The binder covered a patch of beta strands and adjoining loops on a secreted protein from Nonomuraea, a surface where aromatic side chains lay among lysines and small polar residues. The binder was a helical minibinder of 94 residues. All structures here were predictions, and every verdict on binding was computed from them rather than measured.

Target sequence: MIRSSNGAARVGSLRRVLATAANSALLAAVAATVTSTPVSAASASAACTWRTVETRNFASNNAWLKLKVNGCGKVYMQAWWPPNKKFKCSIYSESGQKLNSFTVNANGCTSNEISVGSKKVYAHVWVTDLYTGKFLATANTSFYRAD

Starting binder: DLAAFLAEDDELAQEFAAWVERQFDDQVPLTIAQVFRFLRERFGGTPERRRRIEELREEYRRSGAGDDTNLISARIFQDLQELAELQQARRAAQ

In silico complex, binder last:
């Protein structure tokens, strides 16, 4: 149980080693106590720093899906595959709750930032041909926390 | 495996993918029973296809999927990812 660790800087490091199955049930409840420090812009900047926790290449490496977290419980996703695509892009909780979902007639997507707290989440894409509607590919990331 | 079965017929693959997409859009959990009911109803019109569908169902049972009530959503994602790679490999070989 970790009570005072929130807000530690997690500098961008490559992390691809996560279980893909929905069975990674080691959840930790987090309660944070904030201690006031002298005003320091550097300390505040390091607390919520965006990083890409996974880049998933798919479609024979012609496409990619990224999940990004900021260390303060926020996430967003991006994906890319040109040309002539329709993207359905989603962020789900580990429990399968749809937290964000949207469709674009475009060669990729970028989601809004959403607050997910301490939930483990993953990004998902479903890609169809823009003109024929044919299914082309689907992909998803592993699960990550954003805090 | 299911991806190989679907890859033999683009129309079959597209109907299955569209059905799966609707289930996820409607937040319907997929079970082994639901998937194989769909396959039988839509693609089991000949004795040969029925036999292949039942062989696939037996493979899913043996692979540890368990009872027909088990949820198989993650397995279906993997099958559809594999299907997409097979279709792309076929186009690249043209």
């Amino acid at each position: 149980m970790i009570r005072s660790s929130n807000g530690a800087a997690r500098v961008g490091s490559l992390r691809r080693v996560l279980a893909t199955a929905a069975n990674s049930a080691l959840l930790a409840a987090v309660a944070a106590t904030v201690t006031s420090t002298p005003v320091s812009a550097a300390s505040a900047s390091a607390a919520c720093t965006w990083r890409t926790v996974e880049t998933r290449n798919f479609a024979s490496n012609n496409a990619w899906l990224k999940l990004k977290v900021n260390g303060c419980g926020k996430v967003y996703m991006q994906a890319w595959w040109p040309p002539n695509k329709k993207f359905k892009c989603s962020i789900y909780s580990e429990s399968g709750q749809k937290l964000n979902s949207f469709t674009v007639n475009a060669n990729g997507c970028t989601s809004n930032e959403i607050s997910v707290g301490s939930k483990k989440v993953y990004a998902h894409v479903w890609v169809t041909d823009l003109y024929t509607g044919k299914f082309l590919a689907t992909a998803n990331t592993s699960f990550y926390r954003a805090d | 495996d299911l991806a190989a079965f679907l890859a033999e017929d683009d129309e079959l693959a597209q109907e299955f993918a569209a059905w799966v997409e609707r289930q996820f859009d409607d937040q319907v959990p997929l079970t082994i029973a639901q998937v194989f009911r769909f396959l039988r109803e839509r693609f089991g019109g000949t004795p040969e296809r029925r036999r292949r569908i039942e062989e696939l169902r037996e493979e899913y049972r043996r692979s540890g999927a368990g009872d027909d009530t088990n949820l198989i959503s993650a397995r279906i994602f993997q099958d559809l990812q594999e299907l997409a790679e097979l279709q792309q490999a076929r186009r690249a070989a043209q």

In the starting model, binder helix 2 lay across the target's W126, F135 and K88, while helix 5 ran past H124, the strand from A137 to N140, and the loop holding A59 and S60. Each design below was made from the parent sequence, meaning the best one up to that point, and was compared with it.

Once A17V was made, the predicted interaction with the target was undermined. Binder A17, on helix 2, had rested against the target's W126 and F135. The variant could not be placed reliably on the target, so its contacts were unknown. Valine branches close to the backbone and suits a helix less well than alanine, and it may have been too bulky beside those rings. The swap was dropped.

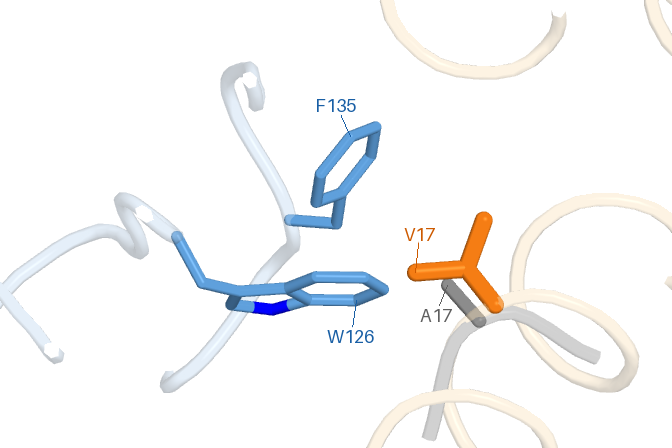
A17V beside target W126 and F135, with the old side chain in gray, the new one in orange and target residues in blue. The close-ups each come from a single predicted structure, whose polar contacts are dashed; some don't hold up in repeat predictions, and the text doesn't count them.

Engineered together into the parent sequence, Q14N and L80K greatly loosened predicted binding. Q14, on helix 2, had lain against target K134 and F135 and hydrogen bonded to the F135 backbone. L80, on helix 5, had touched target W126 and F135. No trustworthy complex emerged. Asparagine might have fallen short of the backbone, and lysine brought a charge to a hydrophobic contact, but this design could not separate the two effects. Neither swap was kept.

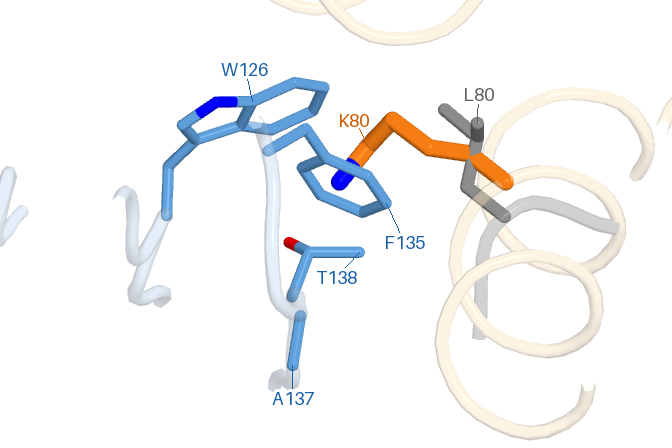
L80K near target W126, F135, A137 and T138, with the variant laid onto the earlier design's pose.

Against the parent sequence, E21A likely lost on predicted binding. Binder E21, on helix 2, had formed a salt bridge with target K88 while both hydrogen bonding to W126 and lying against it. Alanine has neither the charge nor the reach for those roles, which probably explained the loss, although the variant's position on the target was uncertain. Glutamate stayed.

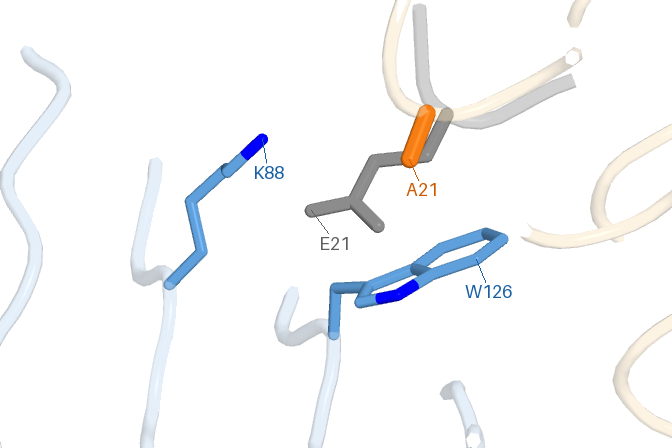
E21A beside target K88 and W126.

The variant with A17M and V20F showed poorer predicted binding. These binder positions sat a turn apart on helix 2, where both had touched target W126 and A17 had also met F135. The model settled on no dependable arrangement. Larger hydrophobic side chains help when there is a cavity to fill, and here they may have crowded the tryptophan instead. The loss could not be assigned to either swap, and both were discarded.

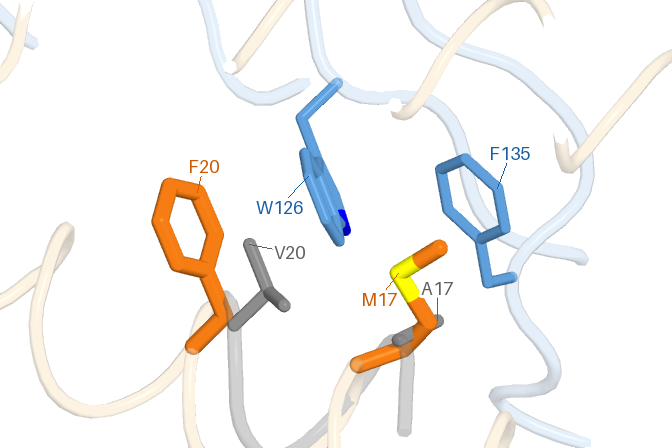
A17M and V20F beside target W126 and F135.

For Q14A with E85F, the affinity prediction pointed sharply down. Binder Q14 had hydrogen bonded to the backbone of target F135, while E85, on helix 5, had bonded to target S60 and the backbone of A59. Neither new side chain can make such bonds, so the pair plausibly removed polar anchors from both helices. Without a credible complex or separate swaps, their shares of the loss remained unclear. The parent sequence stood.

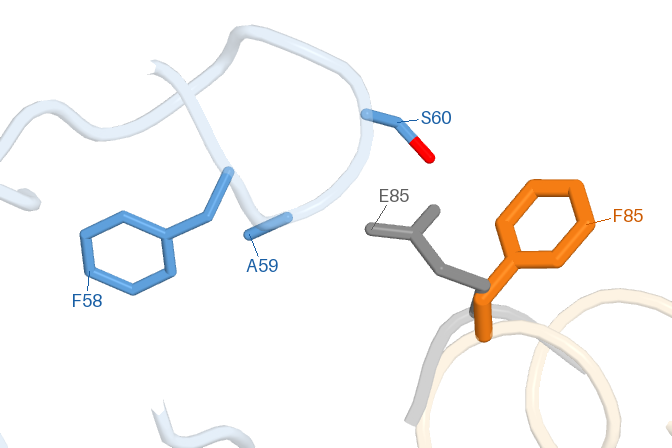
E85F beside target F58, A59 and S60.

Predicted affinity for the E21K variant went down. The swap reversed the charge of the binder residue that had paired with target K88 and hydrogen bonded to W126, and it left no convincing bound structure. Repulsion from K88 was possible, but neutral alanine had also lost, so the simpler inference was that both variants missed the glutamate's interactions. E21 was retained.

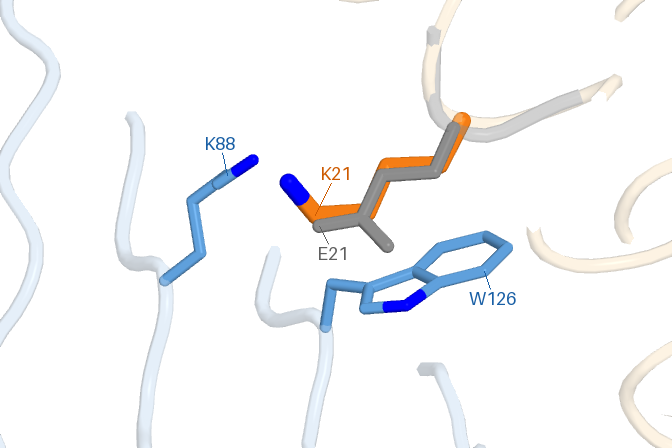
E21K near target K88 and W126, with the variant laid onto the earlier design's pose.

Once A74K was made, the modelled interaction with the target was strengthened. Binder A74, on helix 5, had made no consistent contact. The lysine reached target Y122 and F143 and hydrogen bonded to the backbone of T141. Its long hydrocarbon stem can lie along aromatic rings while its amino group meets a backbone carbonyl, so it probably helped by extending the interface to surface that alanine could not reach. This design became the parent sequence.

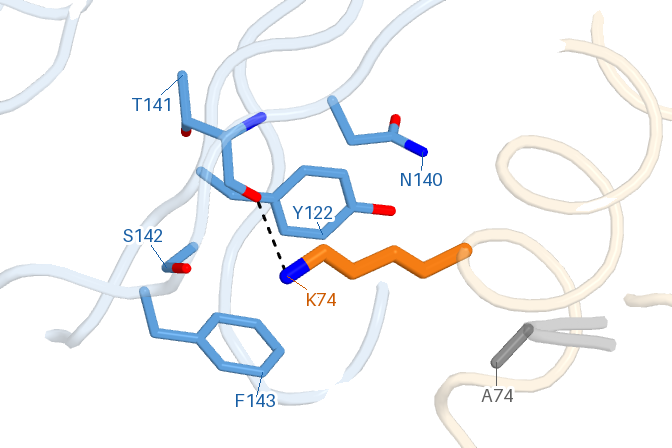
A74K among target Y122, N140, T141, S142 and F143.

Introduced into the new parent sequence, L80F greatly loosened predicted binding. Binder L80 had sat against target W126, and with phenylalanine there the complex could not be modelled with confidence. Hydrophobic character alone was evidently not enough. The broad, rigid ring may have fitted poorly in a space that suited leucine. The swap was not carried forward.

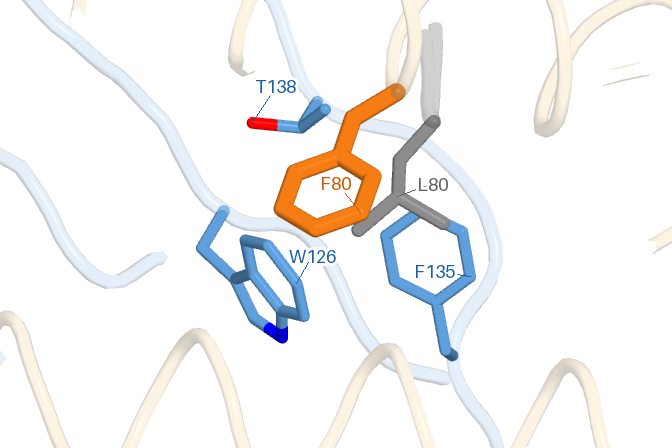
L80F beside target W126, F135 and T138.

Against the parent sequence, L80K by itself likely lost on predicted binding, and by a wide margin. It too replaced the leucine touching target W126 and yielded no reliable placement. Burying a charge there would be costly, and this swap might have sufficed to explain the earlier loss alongside Q14N. Together with the phenylalanine result, it suggested that both the shape and the nonpolar character of leucine mattered. L80 stayed.

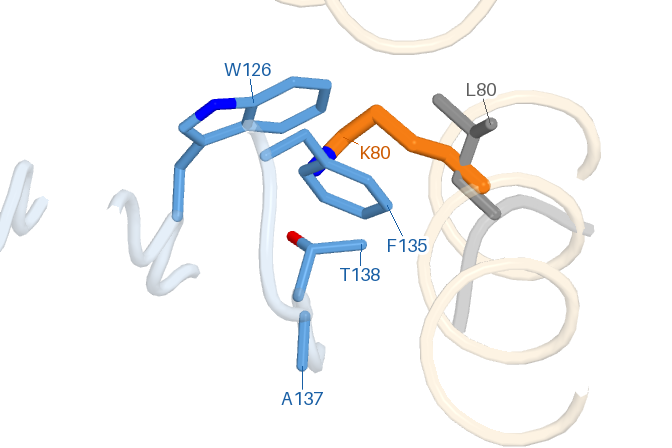
L80K near target W126, F135, A137 and T138, with the variant laid onto the earlier design's pose.

The Q27E variant showed much better predicted binding. Binder Q27, in the loop after helix 2, had lacked a lasting target contact, and the glutamate only grazed target K98. Elsewhere, binder N70 gained a contact with target G96. An added negative charge near K98 could have attracted the target without a fixed salt bridge, but these small contact changes did not explain the size of the gain. Q27E joined A74K in the parent sequence.

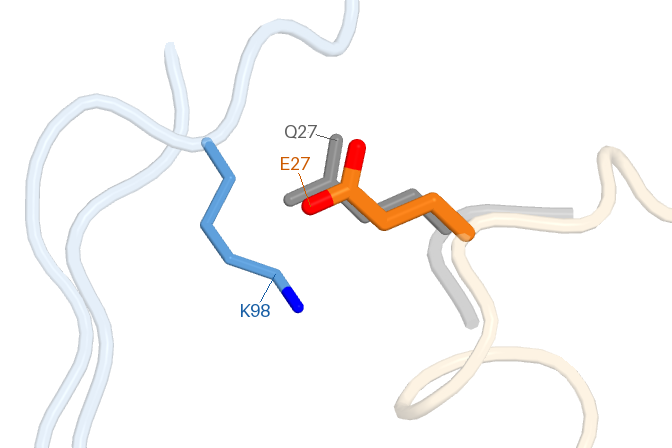
Q27E near target K98.

With Q78S and R91E together, the affinity prediction pointed up. Both positions were on binder helix 5. Residue 78 only brushed target N140, whether as glutamine or serine, and residue 91 made no persistent contact in either form. The contacts therefore offered no explanation. A smaller side chain at the edge of the interface or a more negative binder might have helped, but neither swap could be credited alone. Both entered the parent sequence.

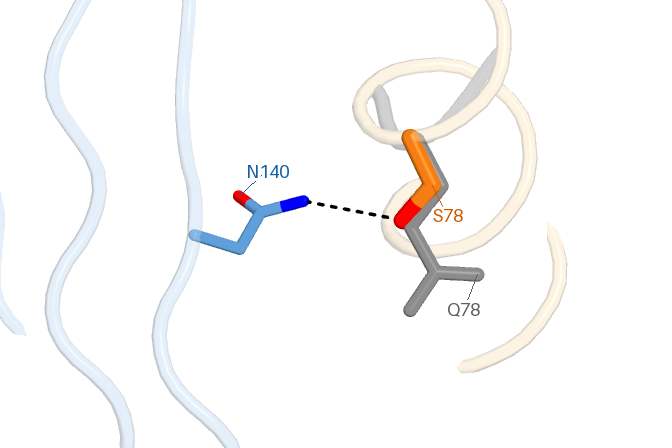
Q78S near target N140.

Predicted affinity for the variant with E21T and F24P went down steeply. On helix 2, E21 had held its salt bridge to target K88 and its hydrogen bond to W126. Binder F24 had nestled against both residues, with its backbone hydrogen bonded to target K98. The variant's bound position was unresolved. Threonine removed the charge, while proline removed the aromatic ring and tends to disrupt helices, so either could have contributed. Both were discarded.

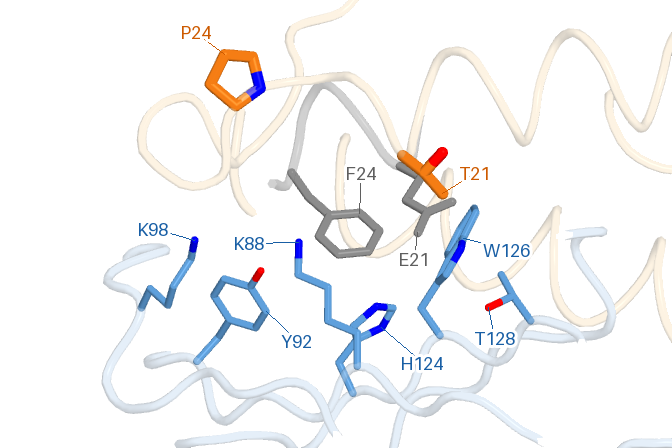
E21T and F24P near target K88, Y92, K98, H124, W126 and T128.

Once E85L was made, the predicted interaction was severely undermined. Binder E85 had lain against target A59 and hydrogen bonded to the backbones of A59 and S60, as well as to the S60 side chain. Leucine made only glancing contact with those residues. A carboxylate can accept hydrogen bonds from such a loop and a hydrocarbon cannot, so the loss of this anchor was the likely cause, consistent with the earlier design containing E85F. Glutamate was kept.

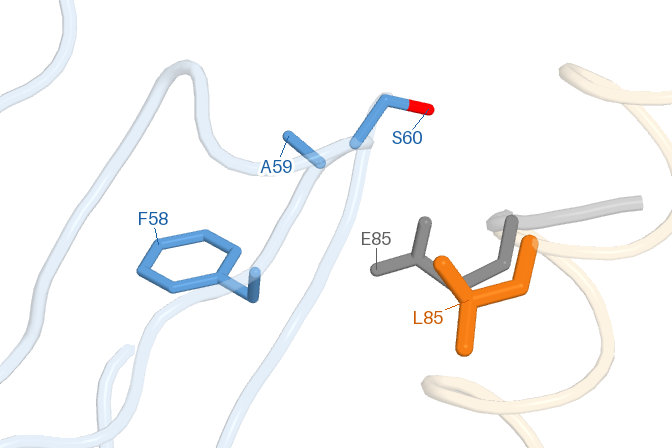
E85L beside target F58, A59 and S60.

Engineered into the parent sequence, S78Y greatly loosened predicted binding. Where serine had scarcely reached target N140, tyrosine lay against it and hydrogen bonded to the T141 backbone. Binder F77 also gained contact with target Y92, and binder Q81 formed hydrogen bonds to N140. However, binder N70 lost its hydrogen bond to the backbone of target E94 and its contacts with S95 and G96. The bulky ring may have shifted helix 5 away from that loop, at a cost the new contacts did not repay. S78 remained.

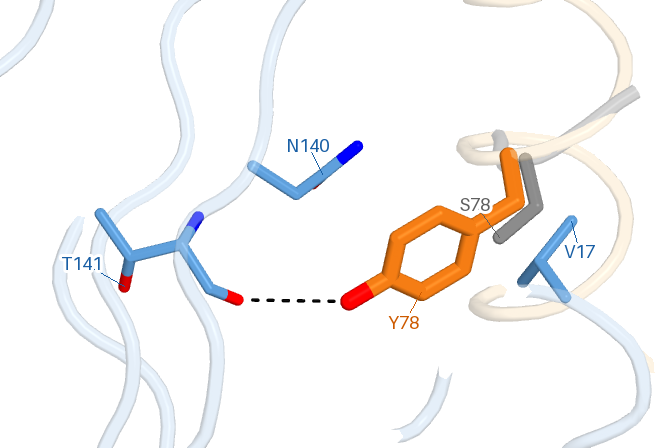
S78Y near target N140 and T141, with the old binder laid onto the new pose.

Against the parent sequence, E21I with S78R likely lost heavily on predicted binding. Isoleucine still touched target K88 and W126, but the salt bridge and hydrogen bond were gone. Arginine made no stable contact, giving up even the serine's light touch on target N140. Binder F24 gained contact with target Y92, while binder V20 lost W126 and binder K74 lost its bond to the T141 backbone. The result fitted the other losses at position 21, though the arginine might also have contributed. Neither swap was kept.

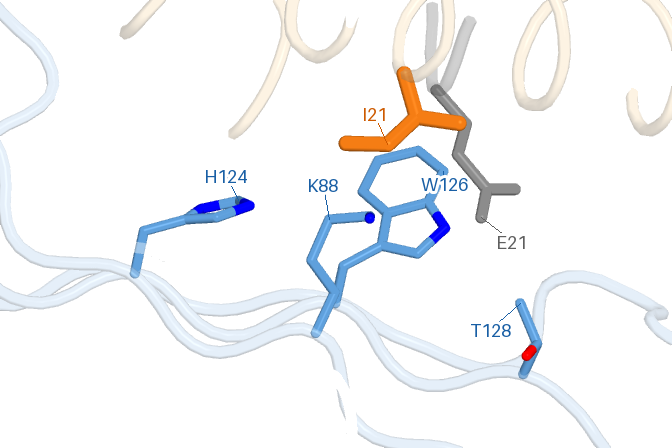
E21I beside target K88, H124, W126 and T128.

The best design overall carried Q27E, A74K, Q78S and R91E. Its predicted binding was far better than that of the starting binder, and its interface was modelled with confidence.

Final binder: DLAAFLAEDDELAQEFAAWVERQFDDEVPLTIAQVFRFLRERFGGTPERRRRIEELREEYRRSGAGDDTNLISKRIFSDLQELAELQQAREAAQ

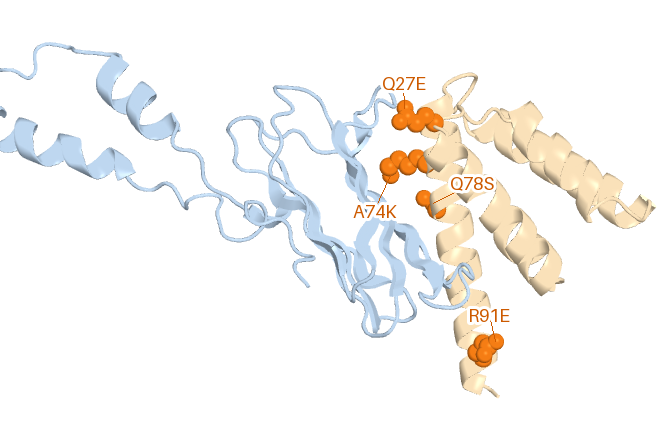
The whole final complex, with the target in pale blue, the binder in pale orange and the side chains that differ from the start as orange spheres.

The predictions favored a close hydrophobic fit around the target's W126, supplied by binder A17, V20, F24, F77 and L80, with alanine preferred at 17 and leucine at 80. Around that center they favored glutamate at 21 for target K88 and W126, glutamate at 85 for the A59 and S60 loop, and lysine at 74 to reach Y122, F143 and the T141 backbone. An acidic residue at 27, near target K98, was also favored, while serine at 78 and glutamate at 91 were supported only as a pair. Binder Q14 and N70 hydrogen bonded to the target's backbone in the final model, though neither was swapped alone. The changes to avoid were extra bulk or a positive charge against W126, loss of the carboxylate at 21 or 85, and a large aromatic at 78, even when it added contacts.